# Mutating a minibinder against 7,8-dihydroneopterin aldolase

The target is 7,8-dihydroneopterin aldolase from Bacteroidota, an enzyme of folate biosynthesis. The site is a patch of beta strands bordered by loops and a helix, which an 80-residue minibinder meets mainly with its own strands.

Target sequence: MNGRIALEGLEFHAYHGVYPHERESGNFFEIDIAVETDFTQGAAHDDLRGTVNYETLFKIVKDEMEKPSKLLETVAEKIVSDVLEMLPPVAIVELKISKLNPPIGGKCKKATILLTRRR

Starting binder sequence: GDKVELFPNGNFLVTLEVDGKDRKVPLQIVAEDGQPIRVAFDIDNRIYSIDLSDTDLTVEQVIEIGIEAAKEVIKELLAQ

Predicted structure:
Amino acid sequence: MNGRIALEGLEFHAYHGVYPHERESGNFFEIDIAVETDFTQGAAHDDLRGTVNYETLFKIVKDEMEKPSKLLETVAEKIVSDVLEMLPPVAIVELKISKLNPPIGGKCKKATILLTRRR
Amino acid sequence: GDKVELFPNGNFLVTLEVDGKDRKVPLQIVAEDGQPIRVAFDIDNRIYSIDLSDTDLTVEQVIEIGIEAAKEVIKELLAQ
């Protein structure tokens, strides 16, 4: 019935964060995003109008990453909300967003927010 | 001249002079067990990276590789 369309390993440099040095140097981020939708019509007719265009999905993510927020949770919420608002055929959006080398006072590769939202 | 600043999150901010213009370029070194395996930098909201996982380069050598690569990208963009 529903299929899953995903962009995996998206990379961004952006200025999300609560610390002044994060606003000055920025942080590097990794994003995986997936949507669940019924694309049987798009597949049956080889027609982009019957599916979700992953270029549009990327643009939604990119636009939100360009708008600094203090909390990574806020960025995650905005992205999933935009996806559901701008892509009506999407039934479920799954987002994994990670801040690399987070400033938590110890050695840590990533701080990650996982967010799943159903329409 | 080129300037390199290290920030508390481990990122570098490199000020590069290319064709008489200064650019600030965020740069990150990824290491495993203290050995650099990747250098990445952002120019005009696009990430560029170099895989160094089969090398024995020092952090200083990796920074220089990243800087030279970033300068080449900037030169190519200015030529368009």

The target's strands present Glu11, Phe12, His13 and Phe28, with Leu100 and the loop residue Asn101 nearby, while its helix supplies His21, Glu24 and Ser25. All mutations are in the binder, and each mutant is made from, and compared with, the best design so far. The structures and binding effects are computed estimates, and only experiments could confirm them.

1. The first mutant combines P8S, N9Q, N11Y and P26T. Binder Pro8 and Asn9 lie against target His21, with Asn9 also hydrogen bonding to target Ser25, Gly26 and Asn27, while binder Asn11 and Pro26 both meet target Phe28. Computed binding goes down, and no reliable bound arrangement emerges. Disturbing that polar loop while removing rigid prolines may be too much, though the effects cannot be separated.

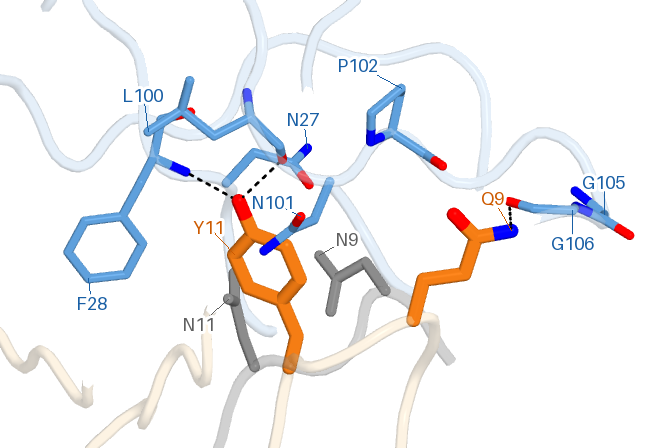
N11Y and N9Q near target Asn27, Phe28 and Asn101, with old side chains gray, new ones orange and target residues blue. These views use one predicted model apiece and draw its polar contacts as dashes; the text counts only contacts that most of the models share.

2. A40K and D42P both fall in strand 4, where binder Ala40 grazes target Phe28 and binder Asp42 rests on target His13. Computed binding is essentially unchanged, so the starting design stays. The new lysine takes over the salt bridge to target Glu11 from binder Arg38, and the proline touches target His13 and Phe28. Trading one bridge for another may explain the even result.

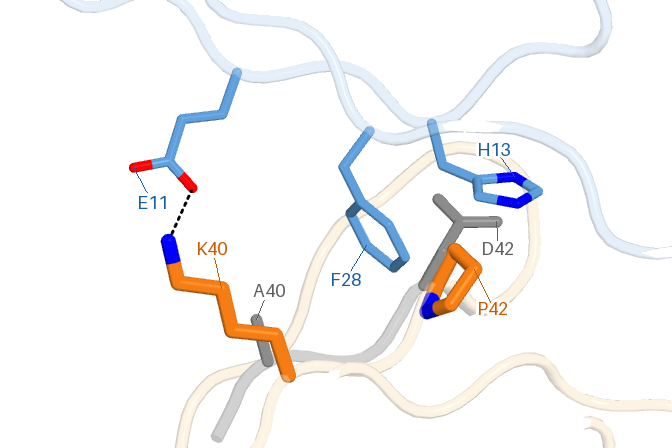
D42P and A40K beside target Glu11, His13 and Phe28.

3. F7K replaces a strand 1 ring lying against target Glu24 and Ser25, and R38Q replaces the arginine paired with target Glu11. Computed binding drops, leaving the binder's position uncertain. A lysine might seem a natural partner for target Glu24, but it apparently cannot make up for losing both a broad ring and a salt bridge.

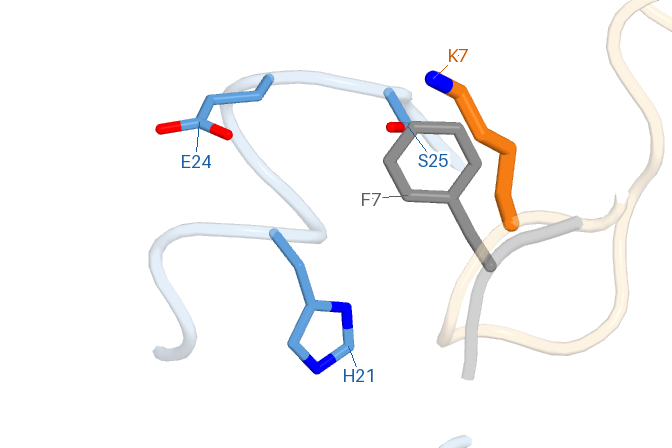
F7K beside target His21, Glu24 and Ser25.

4. F7V, P8I and N9Q alter the stretch facing target His21, Glu24 and Ser25, while L27M changes a strand 3 residue that just reaches target Phe28. The result is lower computed binding, with no trustworthy placement. Valine offers less surface than phenylalanine, which may contribute, but its neighbors change too.

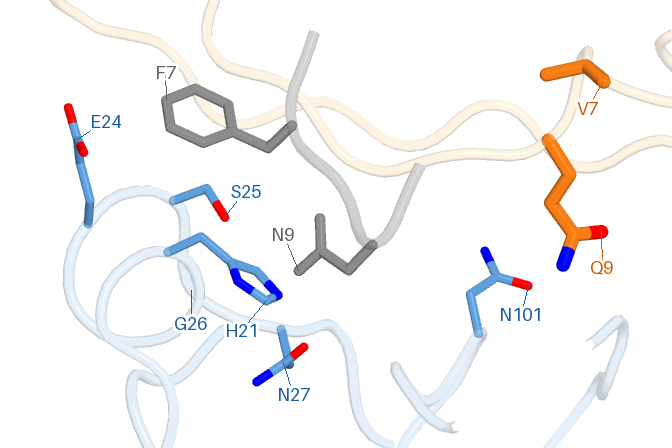
N9Q and F7V, laid onto the earlier design's pose, near target His21, Glu24, Ser25 and Asn27.

5. N9Q now comes with L13I, N45D and I47S. Besides the hydrogen-bonding Asn9, the main binder residue affected is Ile47 in strand 5, which covers target Glu11, Phe12, His13 and Phe28; the others only brush the target. Computed binding goes down and the complex is poorly defined. Serine is probably too small and polar for that aromatic patch, although the glutamine could also be responsible.

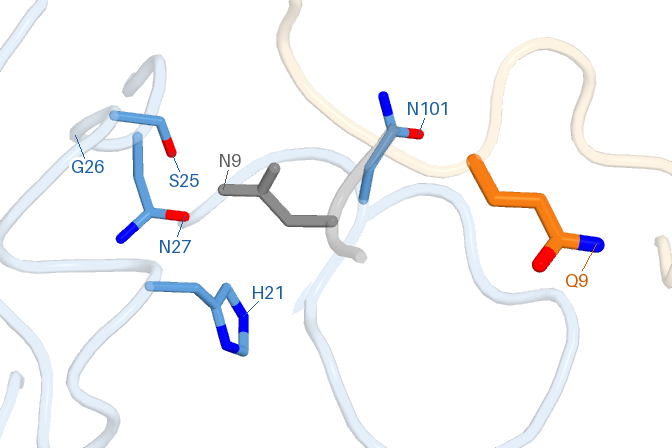
N9Q, laid onto the earlier design's pose, near target His21, Ser25, Gly26 and Asn27.

6. The mutations here are F7Y, Q28M, A40K and I47V. Binder Phe7 lies on target Glu24 and Ser25, and the other residues gather around target Phe28. Computed binding goes up, making this the best design so far. The tyrosine and valine keep their predecessors' contacts, the methionine extends to target Leu100, and the lysine touches target Phe28 while replacing binder Arg38 as the partner of target Glu11. Better nonpolar coverage around target Phe28 is a plausible cause, but no single mutation can take the credit.

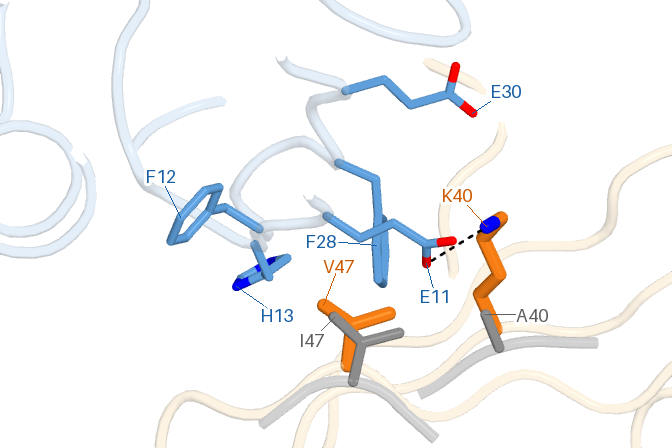
I47V and A40K with target Glu11, Phe12, His13 and Phe28.

7. D42M changes the aspartate against target His13, and V47T changes the valine over target Glu11, Phe12, His13 and Phe28. Computed binding falls sharply, and the binder cannot be placed with confidence. Threonine has nearly the shape of valine, so burying its hydroxyl may be costly; the long methionine could also crowd the interface.

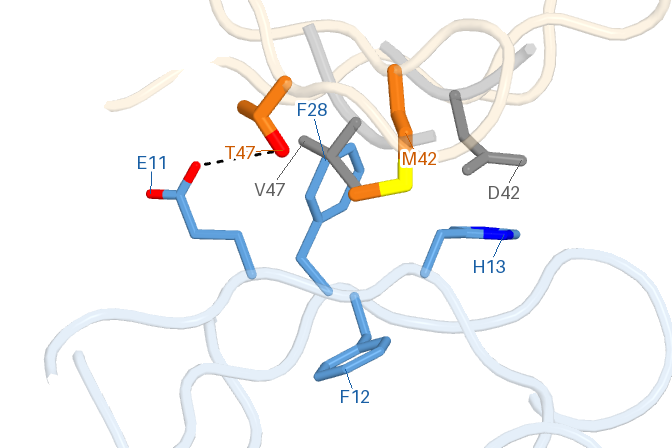
V47T and D42M with target Glu11, Phe12, His13 and Phe28.

8. Y7H and P8V change residues on the target helix, while D42A and V47A shorten side chains touching target His13. This mutant lowers computed binding. The histidine hydrogen bonds to target Ser25 and binder Ala42 gains target Phe28, but binder Ala47 no longer reaches target His13, and binder Asn9 loses its hydrogen bonds. The smaller side chains at binder positions 7 and 47 may give up more than the new contacts return.

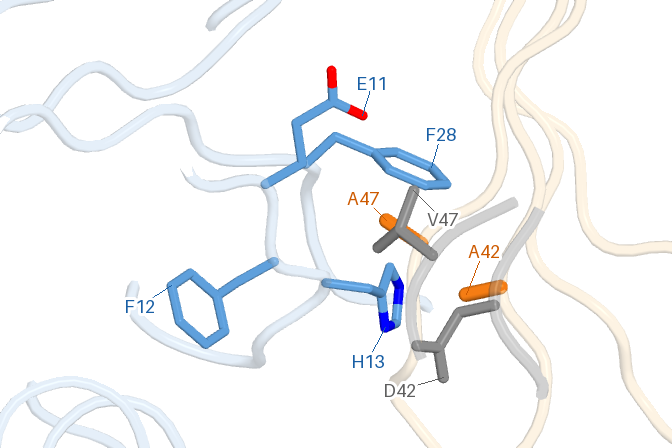
V47A and D42A with target Glu11, Phe12, His13 and Phe28.

9. Next come L27F, K40R, N45S and S49D. Binder Lys40 and Ser49 both engage target Glu11, by a salt bridge and a hydrogen bond respectively, whereas binder Leu27 and Asn45 make only glancing contact. Computed binding decreases, without a dependable model of the complex. An aspartate so near target Glu11 would be expected to repel it, and arginine may fit less well than lysine.

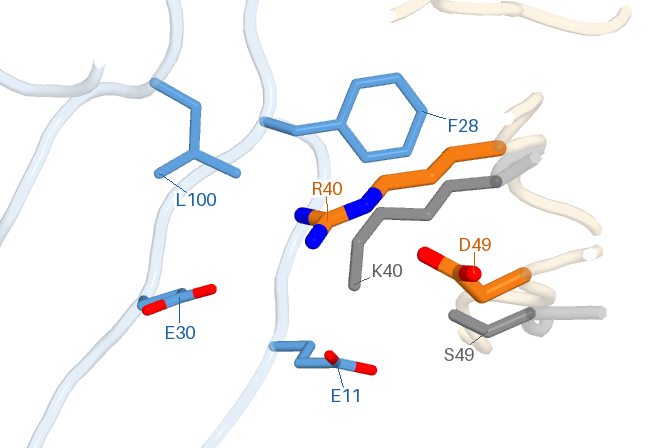
K40R and S49D near target Glu11, Phe28, Glu30 and Leu100.

10. P8V replaces the proline on target His21, and K40R replaces the lysine that touches target Phe28 and pairs with target Glu11. Computed binding goes down steeply, and no clear docking position is found. Since the charge is preserved, the trouble may be arginine's broad guanidinium group, the loss of proline's backbone constraint, or both.

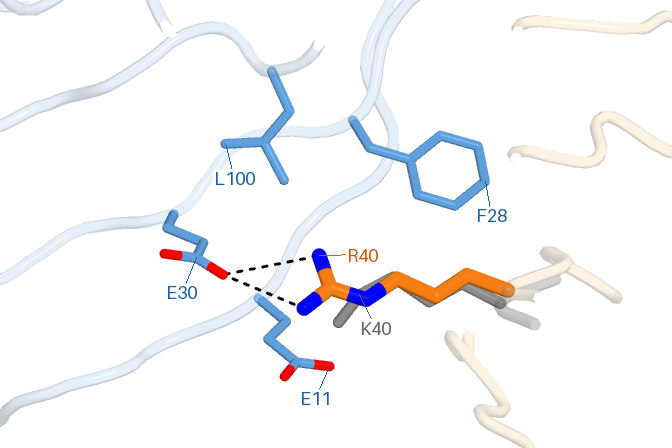
K40R near target Glu11, Phe28, Glu30 and Leu100.

11. P26H alters a strand 3 residue resting on target His13 and Phe28, and F41M alters one that skims target Phe28. Computed binding holds level, and neither mutation is kept. The histidine retains the proline's contacts and hydrogen bonds to target Tyr15 and the backbone of target Ser25. Such bonds may do little more than repay the cost of displacing water.

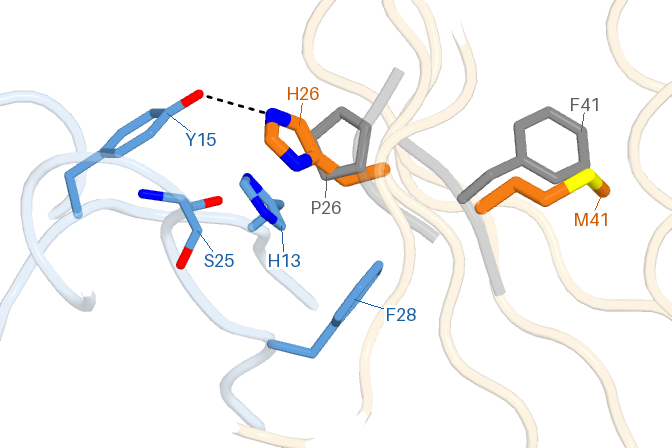
P26H and F41M with target His13, Tyr15, Ser25 and Phe28.

12. This mutant carries L6K, N9S, D42A and D44E. Binder Asn9 contacts target His21, Gly26 and Asn27, binder Asp42 meets target His13, and the others have no lasting contact. Computed binding rises, and the whole set is carried forward. The serine gives up the asparagine's bonds and sits lightly by target Asn101 and Pro103, while the alanine touches target His13 and Phe28. Binder Tyr7 and Asn11 gain hydrogen bonds to target Glu24 and Asn101 respectively, and binder Glu32 pairs with target Lys109. Smaller side chains may let the binder settle more favorably, though none is tested alone.

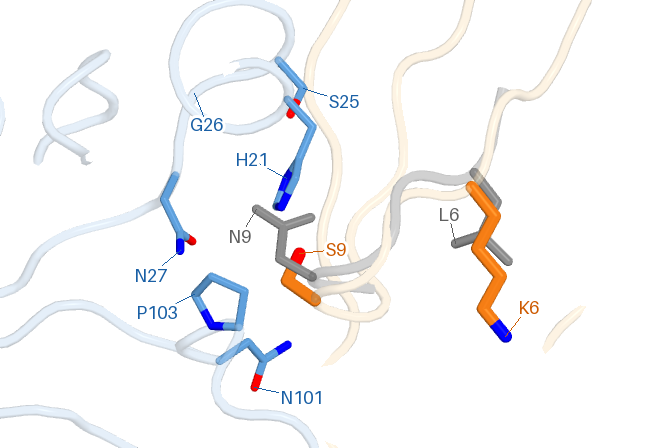
N9S and L6K, with target His21, Asn27, Asn101 and Pro103.

13. P26E and A42G both change residues lying against target His13 and Phe28. There is no real change in computed binding, so the best design so far stands. The glutamate hydrogen bonds to target His13 and the backbone of target Asn27, but glycine makes little contact. Binder Tyr7 also leaves target Glu24 and the bridge to target Lys109 opens, so gains and losses seem to cancel.

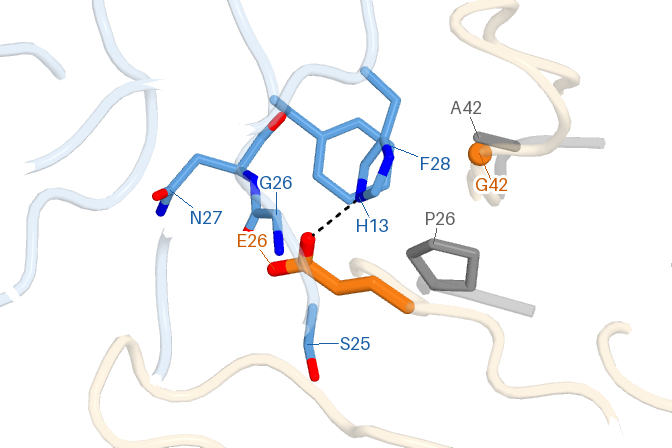
P26E and A42G with target His13, Asn27 and Phe28.

14. L13F and L27F enlarge leucines in strands 2 and 3 that only graze target Glu24 and Phe28, respectively. Computed binding goes down a long way. Binder Phe13 reaches target Ser25, binder Phe27 adds nothing, and binder Tyr7 loses its hydrogen bond to target Glu24. These contacts do not explain so large a loss; the rings may strain the binder's own packing.

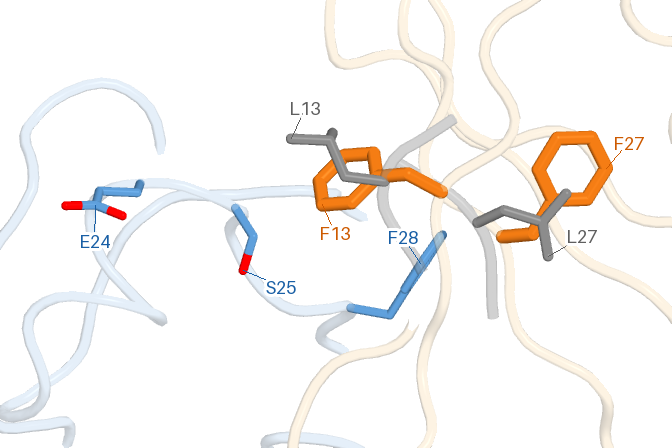
L13F and L27F with target Glu24, Ser25 and Phe28.

15. Y7K replaces the tyrosine spanning target His21, Glu24 and Ser25, and M28Q replaces the methionine on target Phe28 and Leu100. A large fall in computed binding follows. The lysine touches only target Ser25 and forms no salt bridge. The glutamine hydrogen bonds to target Asn27 but leaves target Leu100. New binder backbone bonds to target Asn101 appear, yet apparently cannot replace the lost aromatic and nonpolar surface.

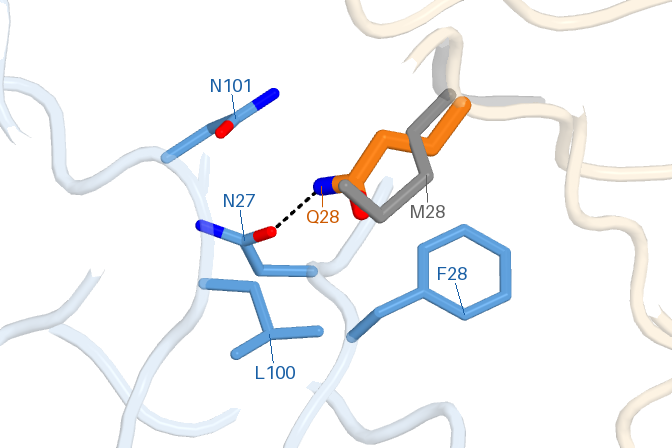
M28Q with target Asn27, Phe28, Leu100 and Asn101.

16. P8Y swaps the proline against target His21 for a large aromatic residue, and E32D shortens the glutamate paired with target Lys109. Computed binding stays about the same, and the mutant is set aside. The tyrosine lies along target Pro102 and Pro103 and hydrogen bonds to the backbone of target Ile104 and Gly105. That gain is probably offset as the aspartate loses the salt bridge and binder Tyr7 leaves target Glu24.

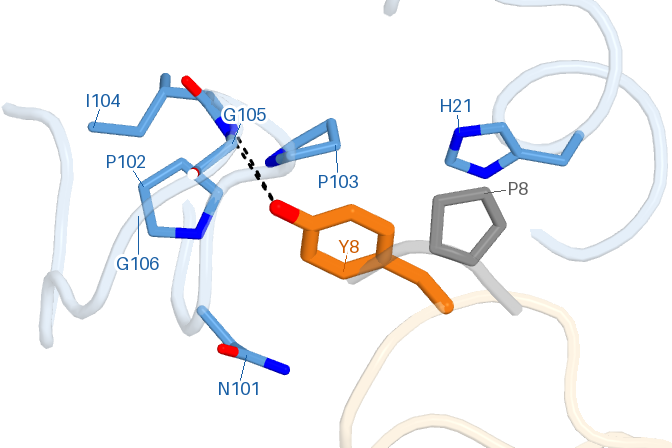
P8Y near target His21, Pro102, Pro103, Ile104 and Gly105.

17. F12Y and V30S introduce hydroxyls in strands 2 and 3, at positions with no persistent target contact. Computed binding goes up, giving a new best design so far. The tyrosine still makes no steady contact, and the serine only brushes target Asn101. That asparagine, however, now hydrogen bonds to the backbone of binder Ser9 and Ile29 in place of its bond to binder Asn11. The benefit looks indirect, perhaps because the smaller serine makes room for the target loop.

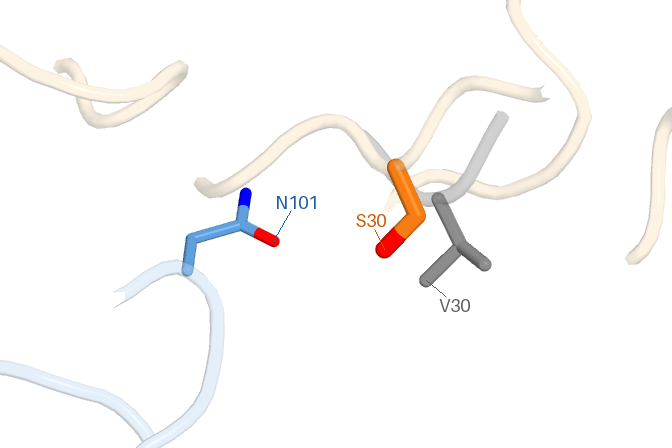
V30S beside target Asn101.

18. Y7L comes with L16F, D33E and G66A. Of the binder residues replaced, only Tyr7 has substantial contacts, lying across the target helix and hydrogen bonding to its Glu24. Computed binding declines. The leucine reaches only target Ser25, and the binder's backbone bonds to target Asn101 disappear. Losing the ring is the likeliest cause, though the other mutations could affect the fold.

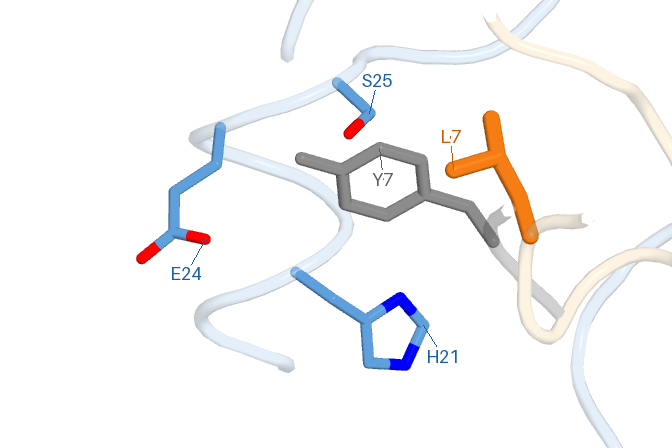
Y7L beside target His21, Glu24 and Ser25.

The best design overall is mutant 17, with computed binding far above the start and a confidently predicted interface. It carries L6K, F7Y, N9S, F12Y, Q28M, V30S, A40K, D42A, D44E and I47V.

Final binder sequence: GDKVEKYPSGNYLVTLEVDGKDRKVPLMISAEDGQPIRVKFAIENRVYSIDLSDTDLTVEQVIEIGIEAAKEVIKELLAQ

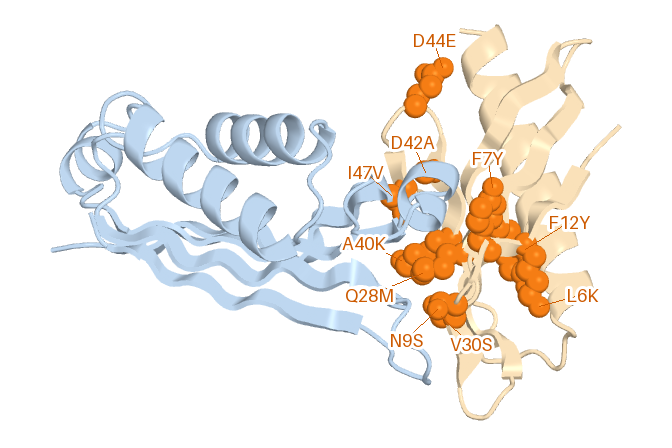
The final complex, with the target pale blue, the binder pale orange and side chains that differ from the start as orange spheres.

The predictions favor a largely nonpolar cover over target Phe28 and its neighbors. On the binder, that means Pro26, a methionine at 28 reaching target Leu100, a small alanine at 42 and a branched hydrophobic residue such as valine at 47. Lysine suits binder position 40, where it can lie along this surface and pair with target Glu11.

Around that center, they favor a large aromatic residue at binder position 7, with tyrosine spanning the target helix and Pro8 beside it. Serines at binder positions 9 and 30 accompany backbone hydrogen bonding to target Asn101, and binder Glu32 supplies a salt bridge to target Lys109.

The models argue against small or polar residues at binder position 47, glutamine at 9, arginine at 40, phenylalanine at 27, and lysine, histidine or aliphatic residues at 7. Extra hydrogen bonds from binder positions 8 and 26 come with no net predicted gain. Because every mutant changes several residues, each of these preferences is an inference from combinations.